Nanobody variants against a VapC45 PIN-like domain

The target is the VapC45 PIN like domain-containing protein from Pseudomonadota.

Target sequence: MKFFFDNNLSKHLAHGNGELSTITPGVEQVIHLTDRFARDAPDLTWIGELAEDGPWYIISIDRFKKQHGAEREAIRRAGHTVFILDAQWSKHEFWLQGARLVRWWPQIVAYSALVSGGAYRVPWQHSPTAKLQAIGF

Starting nanobody (VHH) sequence: EVQLVESGGGLVQPGGSLTLSCAASGFTIINSHSAWYRQAPGKKRELVAYILDDGETKYMKSVKGRFTISRDNAKNSVYLQMNSLRAEDTAVYYCAAASVMSGITYWGQGTLVTVSS

Backbone model:
């Protein structure tokens, strides 16, 4: 599985989870948008370019509603899966985001192993039994 | 050592039924998402059905209403009840389980289902 962090998340969250994921054989890559694209790369551009070596599992706070749904359609066409961190995540500082993402990470990876395509909401509140909610893309 | 062992495959006539079983050892199935995949000769492996750790289920369109995935936590097992079988259901069926505790996915060796008159 290949994971891609959108520019609305710190590259340090992506790279830190990448290092922690070396103990998980099914996780092949964890990259940040700036590892491969200019920081201001348009969403349609990197969504389309990721399709060439995809599918990817995208981690983002963005719901991809812009451009009359063209971004969501590009995600669907590429076969990407999206995990959308809910709005509460952006209200918390970096270290708290990092701790919470580490708590969610095994569940995100387990979902990614069995499901492909679609979009899922990752709530801020975590428990071992909390489930990811499918959302319409 | 973690293992998933499938059983219950075989030869069946169109319209017939089979129950596939997947016995887990070395981990607890209740803390996992479980799934059945199938692979026909020369085709890609495809998801048939899954059951999440909370019991939520999903089915591929072509099997919905004919197949039922279930879990028995006491027997540490996952099942696929296959009814109204068709020739296109012929495949090797694989059990998979993804641990929500570790993020590790385990696979069985597969069991062959042949639907033929």
């Amino acid at each position: 599985m290949k994971f891609f962090f959108d520019n609305n998340l710190s590259k340090h969250l992506a790279h830190g989870n990448g290092e922690l994921s070396t103990i998980t054989p099914g996780v092949e890559q964890v990259i940040h948008l700036t590892d491969r694209f200019a920081r201001d790369a348009p969403d349609l551009t990197w969504i389309g370019e990721l399709a060439e070596d995809g599918p990817w599992y995208i981690i983002s706070i963005d719901r991809f509603k812009k451009q009359h749904g063209a971004e969501r359609e590009a995600i669907r066409r590429a076969g990407h899966t999206v995990f959308i961190l809910d709005a509460q995540w952006s209200k918390h500082e970096f270290w708290l985001q990092g701790a919470r993402l580490v708590r969610w990470w095994p569940q995100i990876v387990a979902y990614s192993a069995l499901v492909s395509g679609g979009a899922y909401r990752v709530p801020w509140q975590h428990s071992p039994t909390a489930k990811l909610q499918a959302i319409g893309f | 050592e973690v293992q998933l062992v499938e059983s219950g495959g075989g030869l069946v006539q169109p319209g017939g039924s089979l129950t596939l079983s997947c016995a887990a050892s070395g981990f607890t199935i209740i803390n996992s998402h479980s799934a059945w995949y199938r692979q026909a000769p020369g085709k890609k492996r495809e998801l048939v059905a899954y059951i999440l750790d909370d019991g939520e289920t999903k089915y591929m369109k072509s099997v919905k209403g004919r197949f039922t995935i279930s879990r028995d936590n006491a027997k540490n097992s996952v099942y696929l009840q296959m009814n109204s079988l068709r020739a296109e259901d012929t495949a090797v069926y694989y059990c998979a389980a993804a641990s929500v505790m570790s993020g590790i996915t385990y696979w069985g060796q597969g069991t062959l289902v042949t639907v033929s008159s």

All structures and outcomes here are computed, with each effect taken from the score of a predicted interface and none confirmed by experiment.

The first step makes two substitutions in the nanobody, K58S in CDR2 and M101L in CDR3. The pair is predicted to be harmless but brings no gain, so the starting design remains the parent sequence, the best so far and the base for the next step. Neither version is placed on the target with confidence, which leaves no contacts to compare.

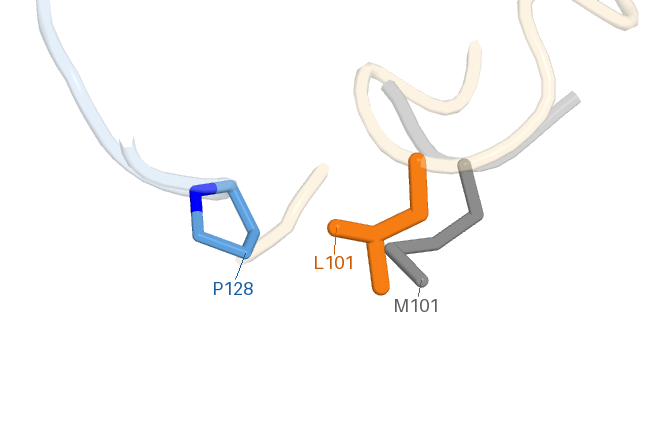
M101L is shown near target P128, with the old side chain gray, the new one orange and the target's residues blue. Throughout, dashed lines are the polar contacts of just the one model drawn; the text counts only contacts that most of the models share.

H33K and S34Y, both in CDR1, give a variant that is inferior by the score and is dropped. Its position on the target is as uncertain as that of the parent sequence, so contacts cannot explain the decline.

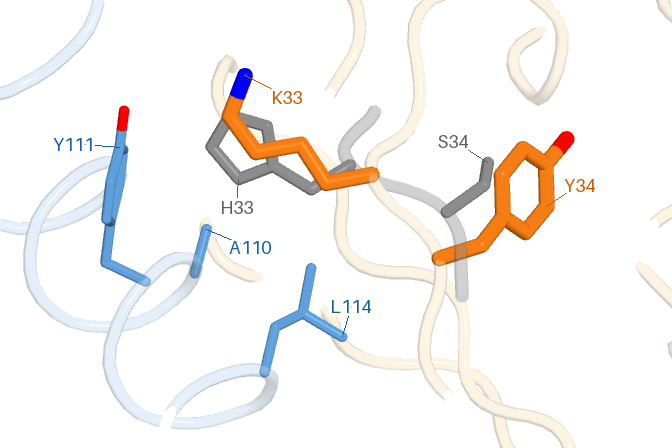
H33K and S34Y are shown with target A110, Y111 and L114.

S102G in CDR3 is predicted to be harmful and is not kept. Glycine may make the loop more flexible, but without a reliable model of either complex this is only a guess.

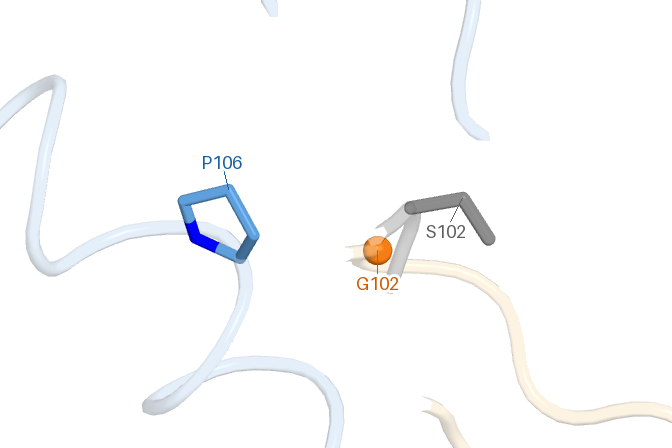
S102G is shown near target P106.

I104F, also in CDR3, is superior by the score and enters the parent sequence. With isoleucine the nanobody has no dependable placement, whereas with phenylalanine it settles on the target, and F104 lies against target I23 and T24, where a helix gives way to a loop. The larger, flat ring probably covers the nonpolar surface there well enough to anchor CDR3.

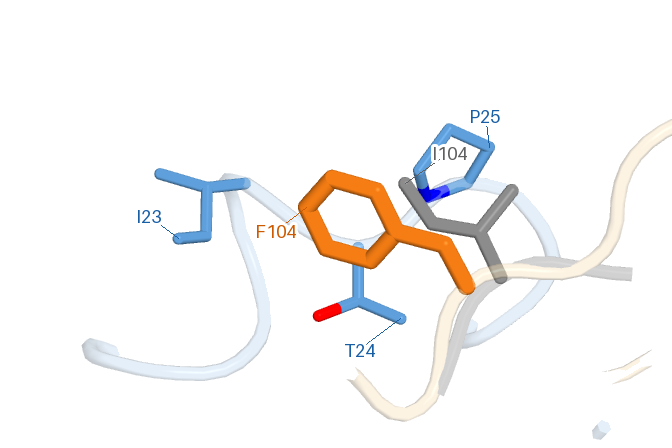
I104F is shown with target I23, T24 and P25.

The CDR3 substitution S99M is predicted to be very harmful, and serine stays. S99 only grazes target P106 and A110, yet with methionine the complex can no longer be modelled confidently. The loop may need a small or polar residue here to sit close to the target helix.

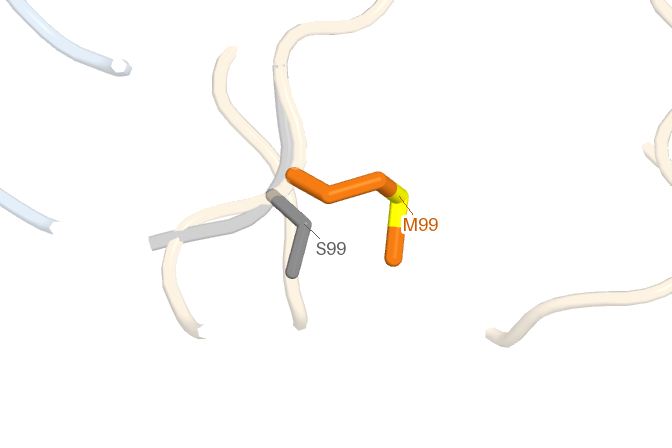
S99M is shown, with no target residue near enough to be drawn.

Combining S34R in CDR1 with L52V in CDR2 makes the design far inferior by the score, and both are discarded. In the parent sequence, S34 lightly touches target L114 and L52 rests on target Y111, while the variant has no reliable placement. A charge beside the target leucine could be at fault, as could valine's shorter reach toward the tyrosine, and this step cannot separate the two.

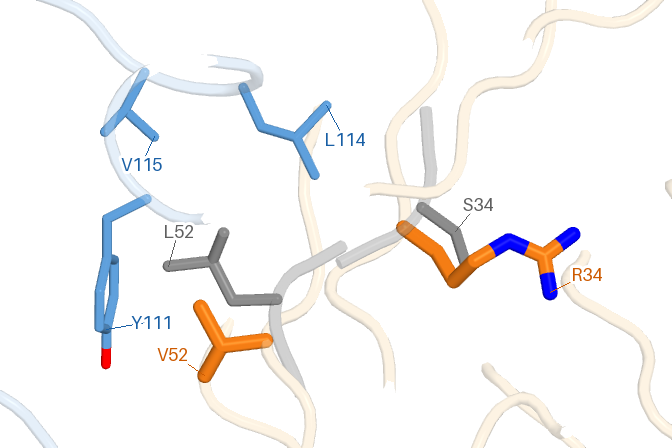
S34R and L52V are shown with target Y111, L114 and V115.

S99F, back in CDR3, is far inferior to the parent sequence by the score and is set aside. The serine's slight contact with target P106 and A110 again gives way to an uncertain complex. Since methionine and phenylalanine fare alike, the position seems not to tolerate a large nonpolar side chain.

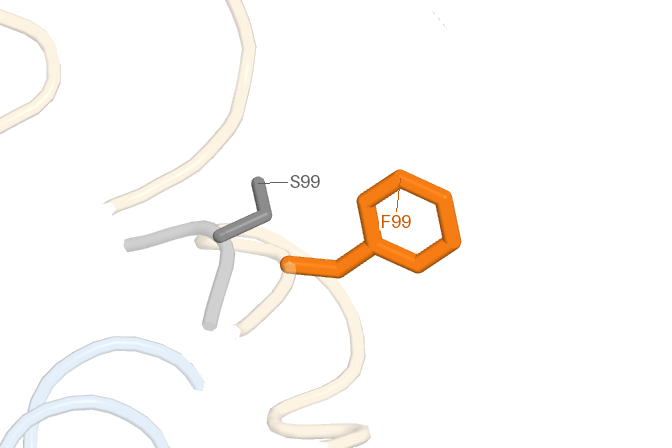
S99F is shown, with no target residue within drawing range.

The next step pairs D53Q with D54Y in CDR2. Together they are predicted to be helpful, and both join I104F in the parent sequence. Binder D53 forms a salt bridge with target K131, which Q53 gives up for a glancing contact with target P128 and T129. Position 54 lies against target K131 both before and after. A tyrosine ring may suit the lysine's long hydrocarbon stem well enough to outweigh the lost charge pair, but neither substitution can be credited alone.

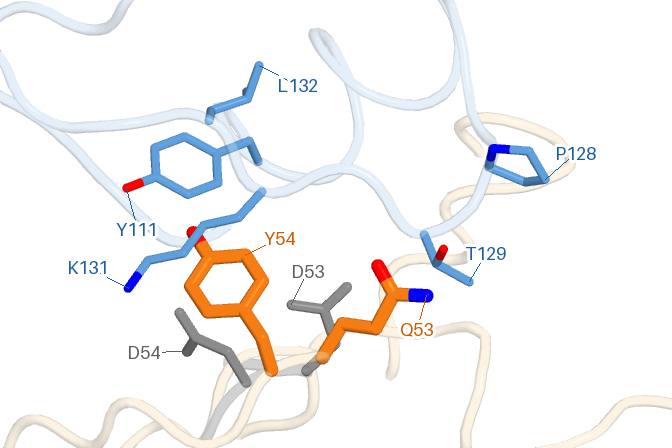
D53Q and D54Y are shown with target Y111, P128, T129, K131 and L132.

With H33T and S34E in CDR1, the design is far inferior by the score, and the parent sequence stands. Binder H33 nestles against target A110, Y111 and L114, with S34 just reaching L114, but after the change the nanobody's placement is unreliable. Threonine probably cannot cover the surface that the histidine ring does, and glutamate may bring a charge too near a nonpolar patch. Either could account for the loss.

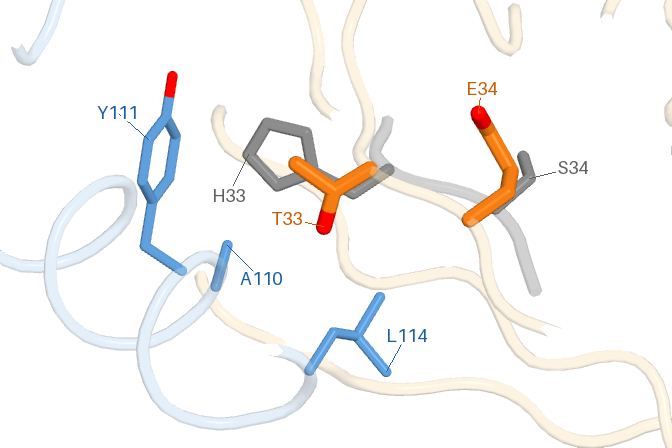
H33T and S34E are shown with target A110, Y111 and L114.

Q53W in CDR2 is predicted to be strongly harmful, so glutamine is retained. Tryptophan makes fuller contact with target P128 and T129 than glutamine does, and binder A98 gains a contact with target L114. However, binder Y50 loses target L114, and binder L52 loses target V115. The bulky ring appears to shift the nanobody, improving local packing at the expense of more valuable contacts.

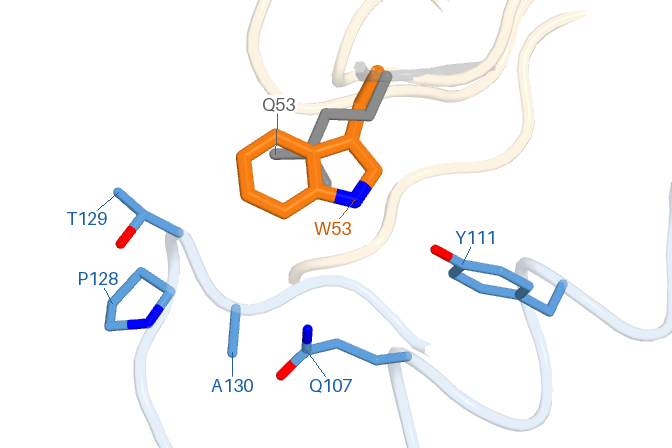
Q53W is shown with target Q107, Y111, P128, T129 and A130.

At the neighbouring position, Y54L is far inferior by the score and is not carried forward. Both side chains lie against target K131, so the contacts do not explain the difference. Tyrosine's flat ring or its hydroxyl may offer the lysine something that a branched aliphatic chain cannot.

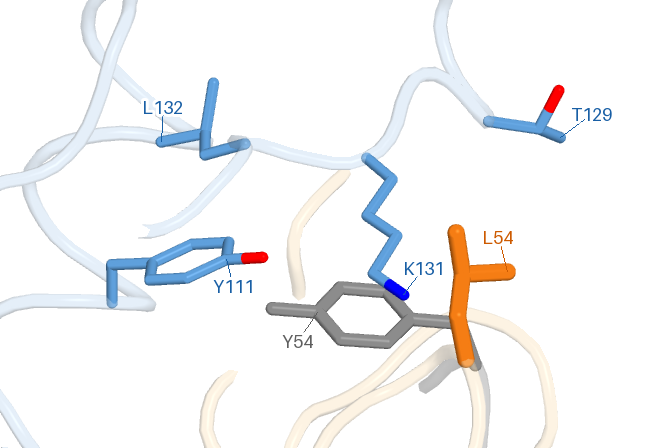
Y54L is shown with target Y111, T129, K131 and L132.

S34M, made alone in CDR1, is predicted to be helpful and becomes part of the parent sequence. Methionine, like serine, only brushes target L114, so no new contact accounts for the gain. A flexible, uncharged chain may fit the edge of this nonpolar patch or support the nanobody's own loops. Tyrosine, arginine and glutamate each came with a second substitution, so their results say less about this position.

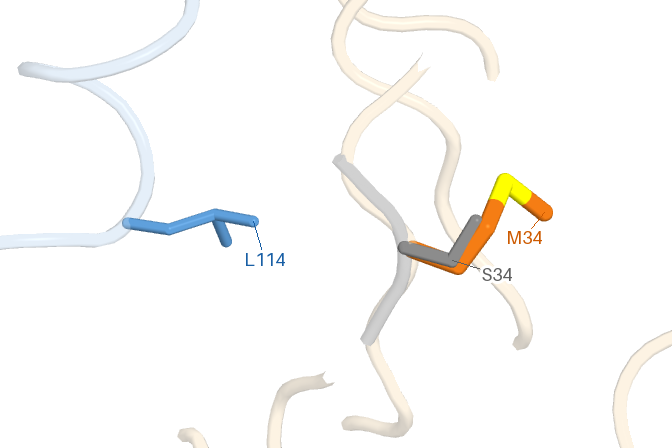
S34M is shown beside target L114.

A98V in CDR3 is inferior by the score, and alanine remains. Valine extends the alanine's contact with target A110 to target A113 and L114, but binder H33 comes off target Y111 and framework Y37 comes off target L114. Even this modest added bulk seems to prop the surfaces apart.

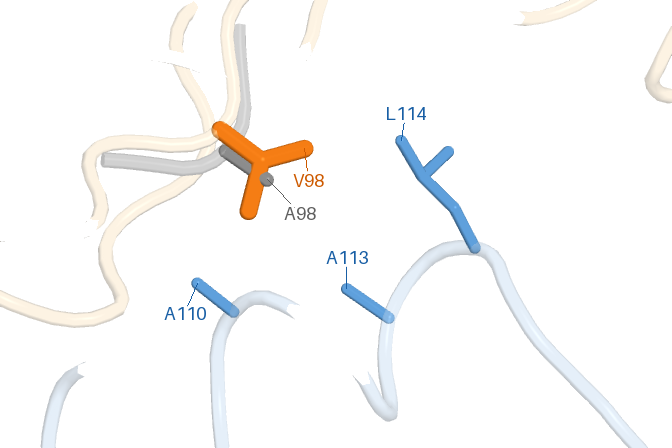
A98V is shown with target A110, A113 and L114.

Y50F removes a hydroxyl from CDR2 and is predicted to be very harmful, so tyrosine is kept. Y50 rests on target L114 and V115, whereas F50 keeps only L114, and binder A35 and Y37 both lose contact with that leucine. The hydroxyl may help orient the ring and the surface around it, although no hydrogen-bond partner on the target is identified.

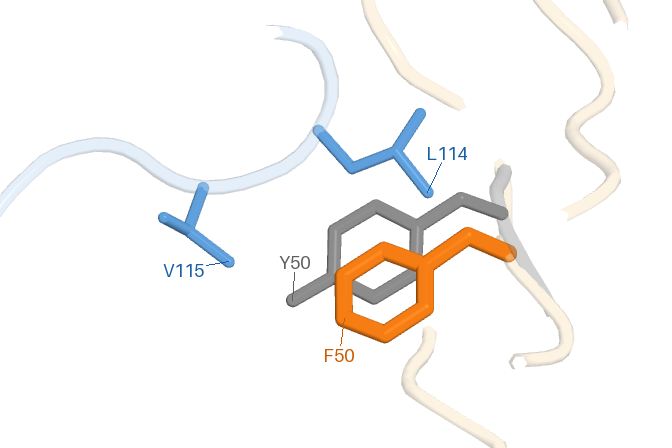
Y50F is shown with target L114 and V115.

A35I in CDR1 leaves the design far inferior by the score and is rejected. Isoleucine meets target L114 as alanine does, but binder Y37 loses that residue and binder Y50 loses target V115. Crowding around the target leucine is the likely cause.

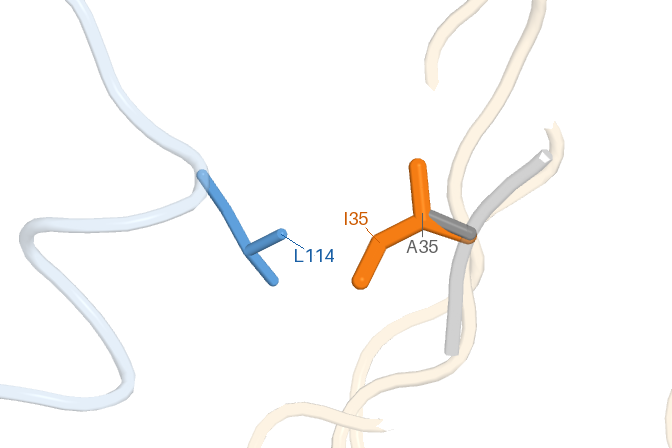
A35I is shown beside target L114.

The best design overall carries S34M, D53Q, D54Y and I104F. It is far superior to the starting design by the score, and its interface is predicted with confidence.

Final nanobody sequence: EVQLVESGGGLVQPGGSLTLSCAASGFTIINSHMAWYRQAPGKKRELVAYILQYGETKYMKSVKGRFTISRDNAKNSVYLQMNSLRAEDTAVYYCAAASVMSGFTYWGQGTLVTVSS

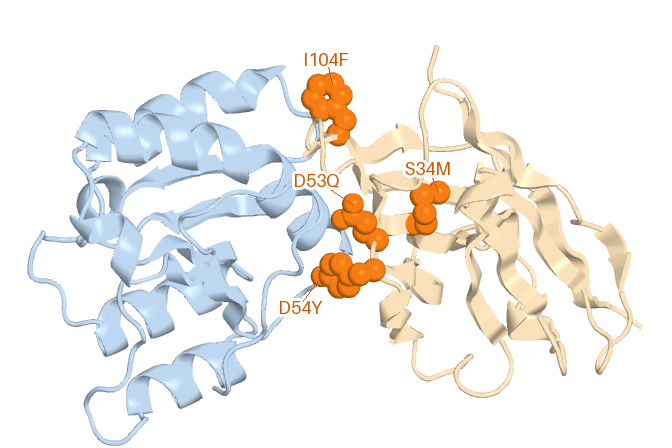
The whole final complex is shown with the target pale blue, the nanobody pale orange and the side chains that differ from the start as orange spheres.

The predictions favor a binder that fits closely around a largely nonpolar helix of the target. Target L114 is the centre, surrounded by binder H33, A35, Y37 and Y50. Binder L52 covers target Y111 and V115, while binder A98 and V100 meet target A110 and Q107 respectively. Aromatic residues are favored beyond this core, with F104 against target I23 and T24, and Y54, introduced together with Q53, against target K131. Tyrosine is preferred to phenylalanine at binder position 50, and methionine to serine at 34.

The predictions disfavor added bulk at binder positions 35, 98 and 99, tryptophan at 53 and leucine at 54. They also disfavor replacing H33 or L52 and placing a charge at 34, though that evidence comes only from paired substitutions. On this surface, a larger side chain that gains contacts of its own is expected to weaken binding if it costs its neighbours their packing on target Y111, L114 and V115.